Engineer: The target is the C-terminal domain of guinea pig glutathione S-transferase A: DTKERLLIDMYTEGMTDLYELFFKVILAPPEEKDAAKSLIKDRAKNRFLPAFEKVLKSHGQGYLVGNKLSKADILLTELLYMVEEFDASLLANFTLLQALKTRVSNLPNVKKFLQPGSQRKPF

The starting nanobody is: QLQLVESGGGLVQAGGSLRLSCTASGSLNFMGWFRQGPGKEREFVAVIDLRWDKPYYVDSVKGRFTISRDNAKNTLYLQMNSLKSEDTAVYYCAAMPGLFRPEMAYWGKGTRVTVSS

Co-folded model of the target and the binder:
Amino acid sequence: DTKERLLIDMYTEGMTDLYELFFKVILAPPEEKDAAKSLIKDRAKNRFLPAFEKVLKSHGQGYLVGNKLSKADILLTELLYMVEEFDASLLANFTLLQALKTRVSNLPNVKKFLQPGSQRKPF
Amino acid sequence: QLQLVESGGGLVQAGGSLRLSCTASGSLNFMGWFRQGPGKEREFVAVIDLRWDKPYYVDSVKGRFTISRDNAKNTLYLQMNSLKSEDTAVYYCAAMPGLFRPEMAYWGKGTRVTVSS
């Protein structure tokens, strides 16, 4: 349980690195946007996606930690939606991640939270 | 239809402070503030990802501006400190389902901020 918590925190921190690159594109001045987009493509394709695909492959389970849903799975699924919105072709070779995204998105209590464009309750 | 109404703009001296408010009828994954200065394109100022309660700022305002929210009042705030003349703009509140399709955002009408020397 303590080991599971540490893994969840470690994976979440790793996800934050890519998450911040997405904001860098949004916040970048126009002349820097192409470089920022290229960095995202490279980081996702060659580092972020392979790393988490390998985690899922290493234990063969449907979730990142402990064979059960955790906040790491929810954040990863959200980032996979952001990757897909950015460039859907990036996910093509990561079948375990695609399966995780579908699995988490179809959970009843999570589905409404994760779908793009859904309205939330007032703040 | 999600509706956003900004308030709190005005004339302020350089070095001064203003707090902008955005009353919203709902929210989306990302809520934020944009601005459009004279002769410029509309640009991001600050955004908060409501799923993780995590704010992000453009570098030029980092350390001076703070985005926050009050759930009881359904209100998003932008606290603007140490204002500079280059902060002069119309400020817009926005609700966005995602970061890469700004055409799907809901926008307020804007509130004007003028920073004088």

How does it sit?

Analyst: All structures and outcomes here are computed predictions, and none has been measured. Numbering runs sequentially along each chain, without an antibody scheme.

Binder Phe30, Phe44, Tyr56, Leu99 and Phe100 cover a hydrophobic helical face that includes target Phe22, Phe23 and Ile26. Binder Arg51 and Trp52 lie by target Ile74, Leu75 and Glu78, while binder Arg101 pairs with target Glu85. Binder Ser27 and Asn29 hydrogen bond to the target's tail, whose Phe123 nestles among several binder residues.

Engineer: What does Trp52Val do?

Analyst: The tryptophan rests against target Ile74 and Leu75. The calculation disfavors the mutant and cannot place it reliably, so its contacts are unknown. Valine may be too short to reach that helix.

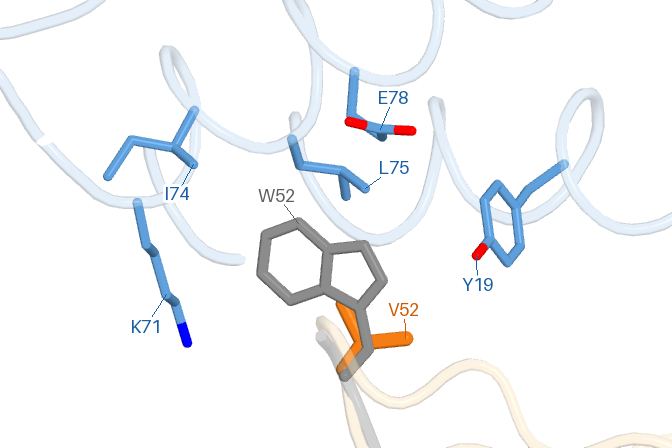
Trp52Val, overlaid on the earlier pose near target Ile74, Leu75 and Glu78, with the old side chain gray, the new one orange and target residues blue. Throughout, dashed lines are the polar contacts of just the one model drawn; the text goes by what most predictions agree on, which may be fewer bonds.

Engineer: And Ser27Thr?

Analyst: The serine hydrogen bonds to the backbone of target Arg120 and Lys121 and touches Phe123. The calculation is indifferent, so the start remains the baseline. Threonine keeps all these contacts, suggesting that its extra methyl adds little.

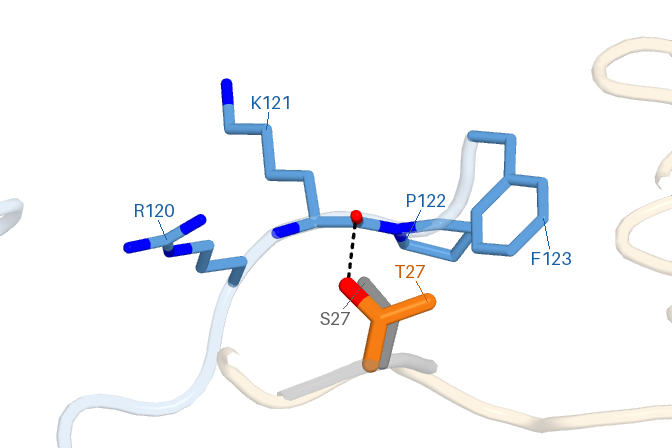
Ser27Thr beside target Arg120, Lys121 and Phe123.

Engineer: How does Arg51Leu fare?

Analyst: The arginine forms a salt bridge with target Glu78 and touches Phe113, but sits near the target's positive Arg120. This mutant is favored and becomes the baseline. Leucine lies against target Ile74, Leu75 and Glu78, while binder Trp52 trades target Ile74 for Met15 and Thr16. Nonpolar packing and relief from charge repulsion probably outweigh the lost bridge.

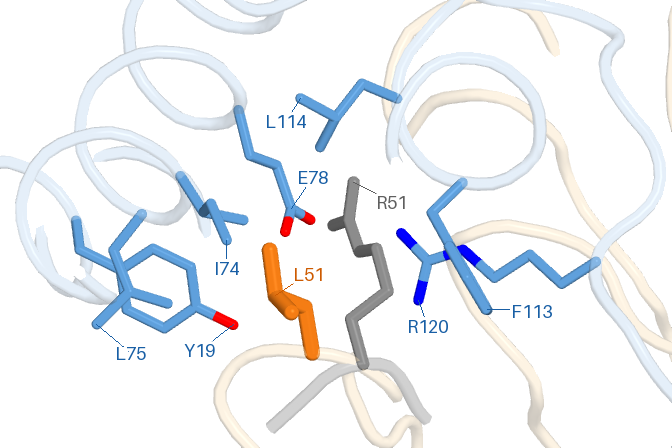
Arg51Leu among target Ile74, Leu75, Glu78 and Arg120.

Engineer: What about Arg101Asn?

Analyst: In this baseline, the arginine leans on target Glu85 and makes a backbone hydrogen bond with it, without the earlier salt bridge. The calculation favors the edit, and it is carried forward. Asparagine keeps the backbone bond and adds another hydrogen bond to Glu85, so a short, neutral polar group may fit better here.

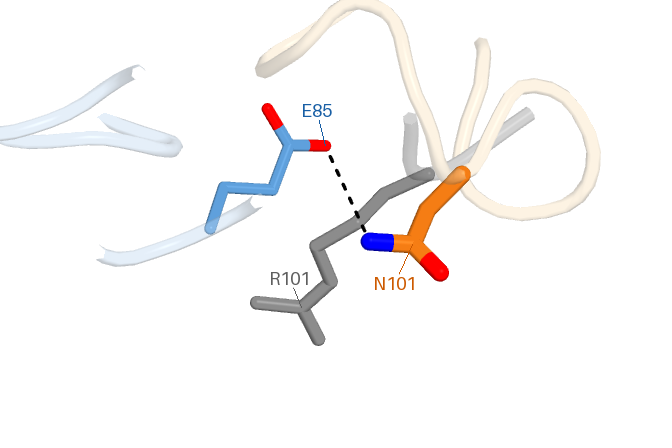
Arg101Asn next to target Glu85.

Engineer: What happens with the reversal Leu51Arg?

Analyst: The leucine touches target Ile74, Leu75 and Glu78. Restoring arginine is strongly disfavored, so leucine stays. The salt bridge with Glu78 returns, as does the closeness to target Arg120, and binder Phe100 loses target Ile26. A positive charge here seems to cost more than it earns.

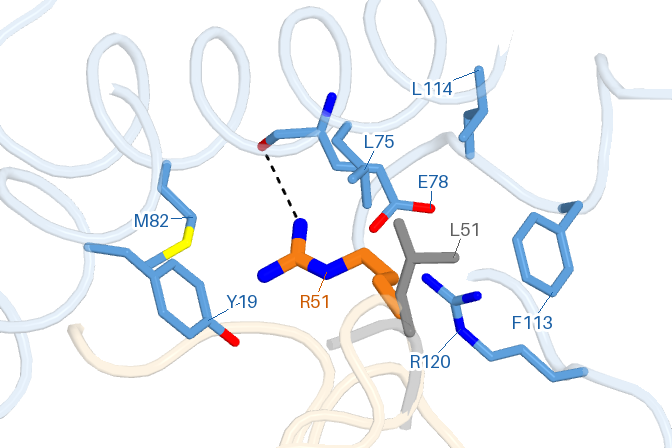
Leu51Arg with target Leu75, Glu78 and Arg120.

Engineer: And Met31Ile/Trp52Arg together?

Analyst: The methionine touches target Phe123, and the tryptophan spans target Met15, Thr16, Tyr19 and Leu75. The pair is favored by the calculation and joins the baseline. Isoleucine keeps the Phe123 contact. Arginine runs along Tyr19 and Leu75, hydrogen bonds to the Leu75 backbone and forms a salt bridge with target Glu78. It plausibly reaches that acid while avoiding target Arg120, though this mutant cannot separate the edits.

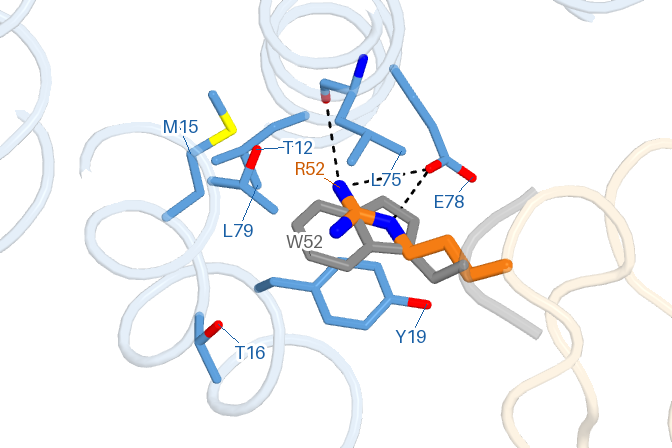
Trp52Arg among target Met15, Thr16, Tyr19, Leu75 and Glu78.

Engineer: What comes of Phe30Lys/Phe100Val?

Analyst: Binder Phe30 touches target Phe23 and Met82, while binder Phe100 sits among target Phe22, Val25, Ile26, Glu85 and Phe86. The calculation strongly disfavors this mutant. The pose shifts and some tail contacts go. Lysine gains a salt bridge with target Glu78, but valine reaches only Phe22 and Phe86. Lost aromatic packing is a likely cause, with each edit's share unknown.

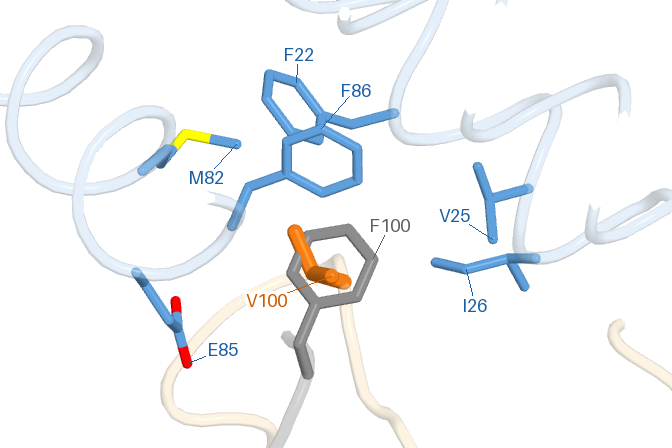
Phe100Val facing target Phe22, Val25, Ile26 and Phe86.

Engineer: How about Tyr56Phe?

Analyst: The tyrosine lies against target Tyr19, Glu20 and Phe23 and hydrogen bonds to Glu20. Phenylalanine is favored and enters the baseline. The ring keeps the same neighbors without that bond, and binder Val58 now meets target Leu27. Perhaps the hydroxyl's bond does not repay the cost of taking it out of water.

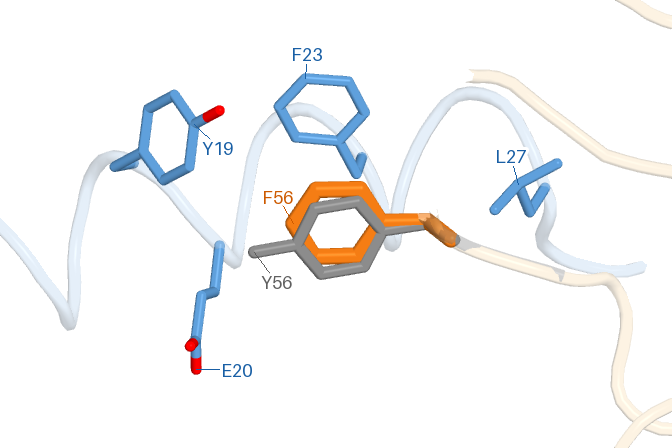
Tyr56Phe against target Tyr19, Glu20, Phe23 and Leu27.

Engineer: And Phe56Leu?

Analyst: That replaces the ring spanning target Tyr19, Glu20 and Phe23. It is strongly disfavored by the calculation. Leucine retains only Phe23, and binder Ser27 loses part of its hold on the tail. The site appears to need a broad, flat side chain as well as a hydrophobic one.

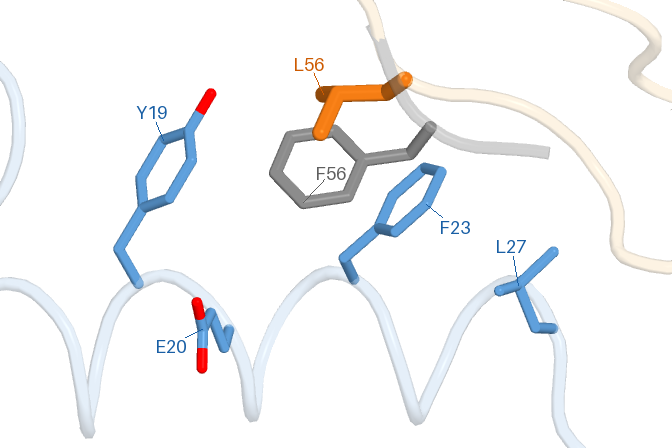
Phe56Leu near target Tyr19, Glu20 and Phe23.

Engineer: What does Leu99Asn do?

Analyst: The leucine touches target Phe23 and Ile26 and has a backbone hydrogen bond to Glu85. The calculation strongly disfavors asparagine. No dependable pose emerges, but a polar amide would presumably suit that oily patch poorly.

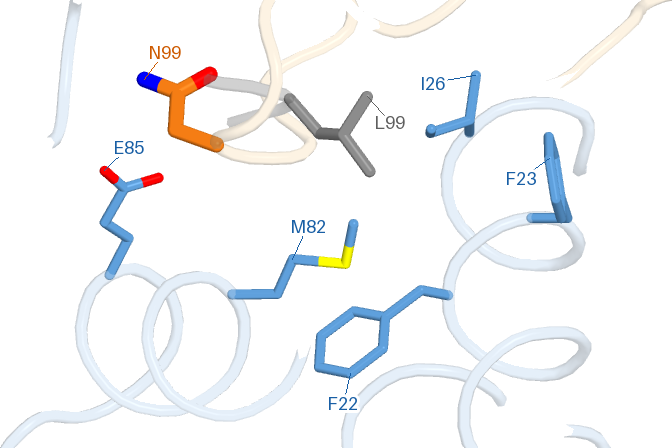
Leu99Asn with target Phe23, Ile26 and Glu85.

Engineer: What about Phe56Tyr/Asn101Asp?

Analyst: The phenylalanine covers target Tyr19, Glu20 and Phe23, and the asparagine has its backbone bond to target Glu85. Together the edits are strongly disfavored. Tyrosine keeps the ring contacts, but aspartate only grazes Glu85, and binder Lys54 loses its salt bridge with Glu20. Repulsion between the aspartate and Glu85 may contribute, although tyrosine is already the less favored ring.

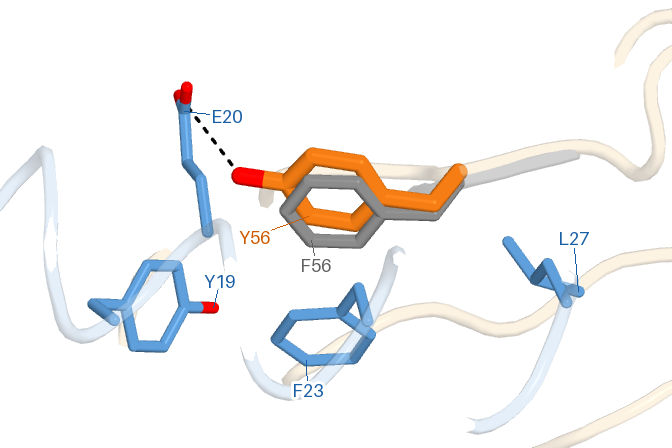
Phe56Tyr beside target Tyr19, Glu20 and Phe23.

Engineer: How does Lys54Thr fare?

Analyst: The lysine makes that salt bridge with target Glu20. The mutant is neither favored nor disfavored, so lysine stays. Threonine gives up the bridge and just brushes target Tyr19, suggesting that this charge pair contributes little overall.

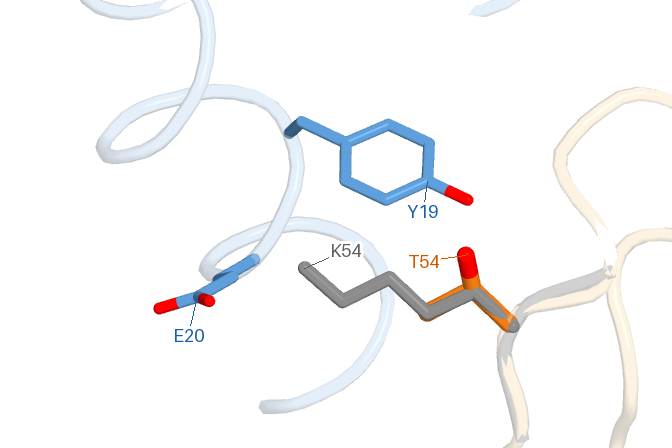
Lys54Thr near target Tyr19 and Glu20.

Engineer: And Gly26Ala?

Analyst: The glycine skims target Arg120, Lys121 and Pro122. The calculation shows no real preference, and the baseline stands. Alanine picks up target Gln119, apparently too small a gain to matter.

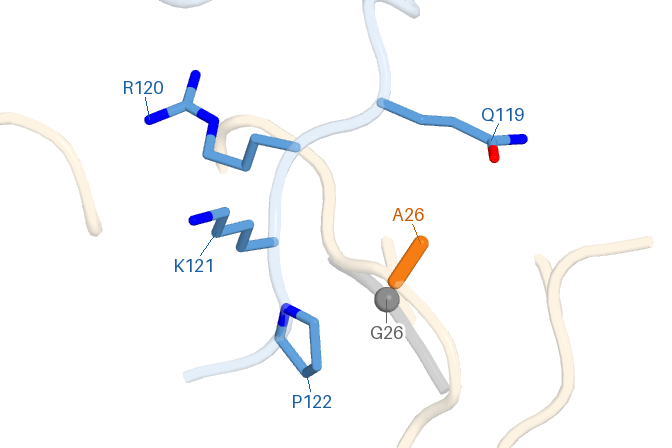
Gly26Ala alongside target Gln119, Arg120, Lys121 and Pro122.

Engineer: What happens with Gly98Asn?

Analyst: This glycine has only faint contact with target Glu85. The edit is disfavored by the calculation. Asparagine presses against Glu85, but neighboring binder Leu99 loses its backbone hydrogen bond there. Glycine may allow the loop shape which that bond needs.

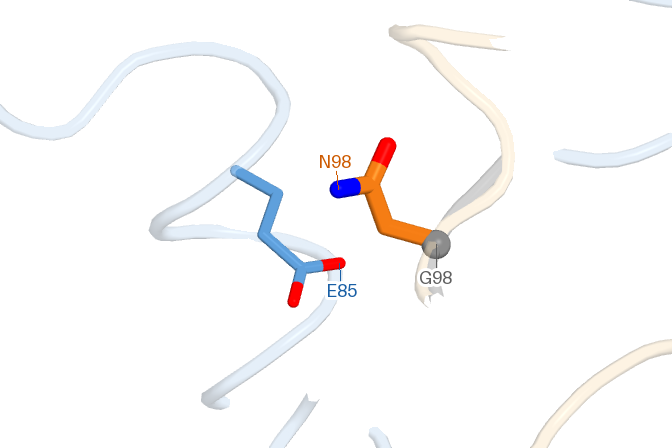
Gly98Asn next to target Glu85.

Engineer: How about Asn29Ser/Val47Leu?

Analyst: The asparagine hydrogen bonds to target Arg120, and the valine touches target Phe23. The calculation strongly disfavors the pair. Serine still bonds to Arg120, but leucine, although larger, hardly meets Phe23. Binder Ser27 also loses target Lys121 and Phe123. A poorer fit at either the helix or the tail could be responsible.

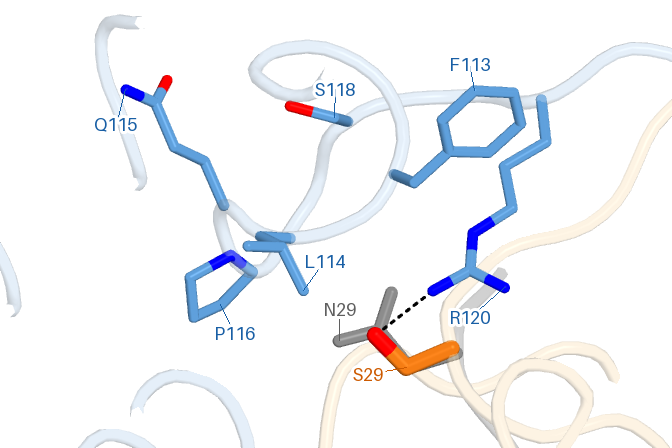
Asn29Ser among target Phe113, Leu114, Ser118 and Arg120.

Engineer: What does Arg52Ser do?

Analyst: The arginine lies along target Tyr19 and Leu75, bonds to the Leu75 backbone and pairs with Glu78. Serine is strongly disfavored. It offers only a hydrogen bond to Tyr19, which probably cannot replace both the packing and the charge.

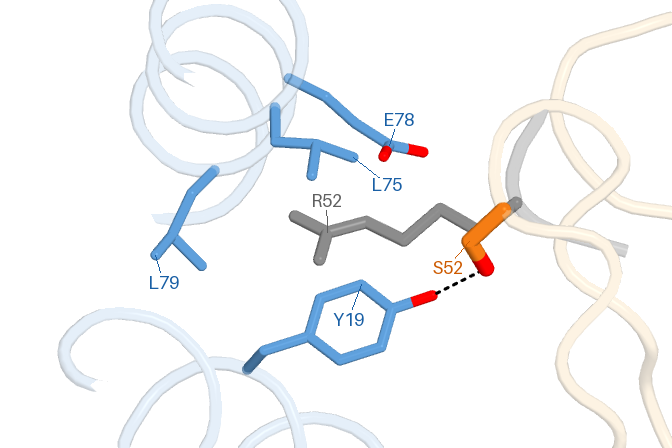
Arg52Ser facing target Tyr19, Leu75 and Glu78.

Engineer: And Arg52Met?

Analyst: This replaces the same arginine, with its hold on target Tyr19, Leu75 and Glu78. The calculation disfavors it, though less severely than serine. Methionine preserves the packing against Tyr19 and Leu75 but loses the hydrogen bond and salt bridge. Length therefore seems to supply part of arginine's value, and the charged tip another part.

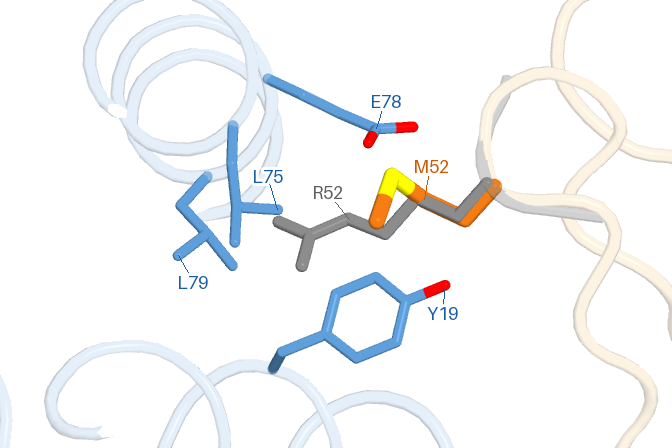
Arg52Met with target Tyr19, Leu75 and Glu78.

Engineer: Which design comes out best overall?

Analyst: Met31Ile/Arg51Leu/Trp52Arg/Tyr56Phe/Arg101Asn is strongly favored over the start, and its interface is predicted with confidence. Its sequence is: QLQLVESGGGLVQAGGSLRLSCTASGSLNFIGWFRQGPGKEREFVAVIDLLRDKPFYVDSVKGRFTISRDNAKNTLYLQMNSLKSEDTAVYYCAAMPGLFNPEMAYWGKGTRVTVSS

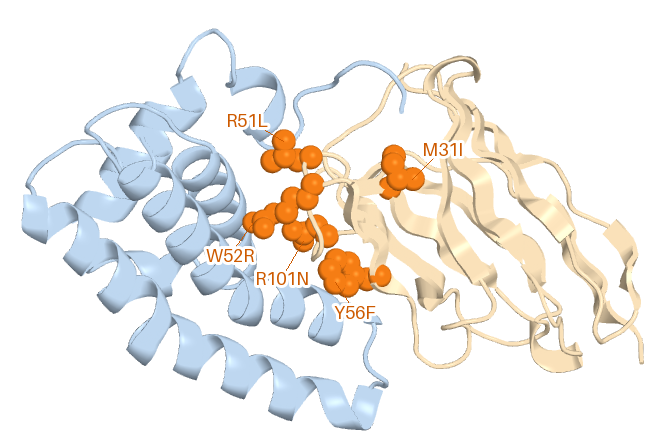
The whole final complex, with the target pale blue, the binder pale orange and side chains that differ from the start as orange spheres.

Engineer: So what does this target want from a binder?

Analyst: The predictions favor hydrophobic cover over target Phe22, Phe23 and Ile26. On the binder, that means phenylalanine at 56, leucine at 99 and probably the rings at 30 and 100, which are only changed together.

Near target Glu78, they favor a nonpolar leucine at binder position 51 and a long, positive arginine at 52. Beside target Glu85, they favor glycine at binder position 98 and neutral asparagine at 101, in a loop that makes backbone hydrogen bonds. The target's tail is held by hydrogen bonds from binder Ser27 and Asn29, with binder Ile31 against target Phe123. Binder positions 26, 27 and 54 tolerate the edits tried.

The predictions argue against shrinking the aromatic contacts, putting a polar group on the hydrophobic patch, shortening binder residue 52, placing arginine at 51 near target Arg120 and, less certainly, placing an acid beside target Glu85.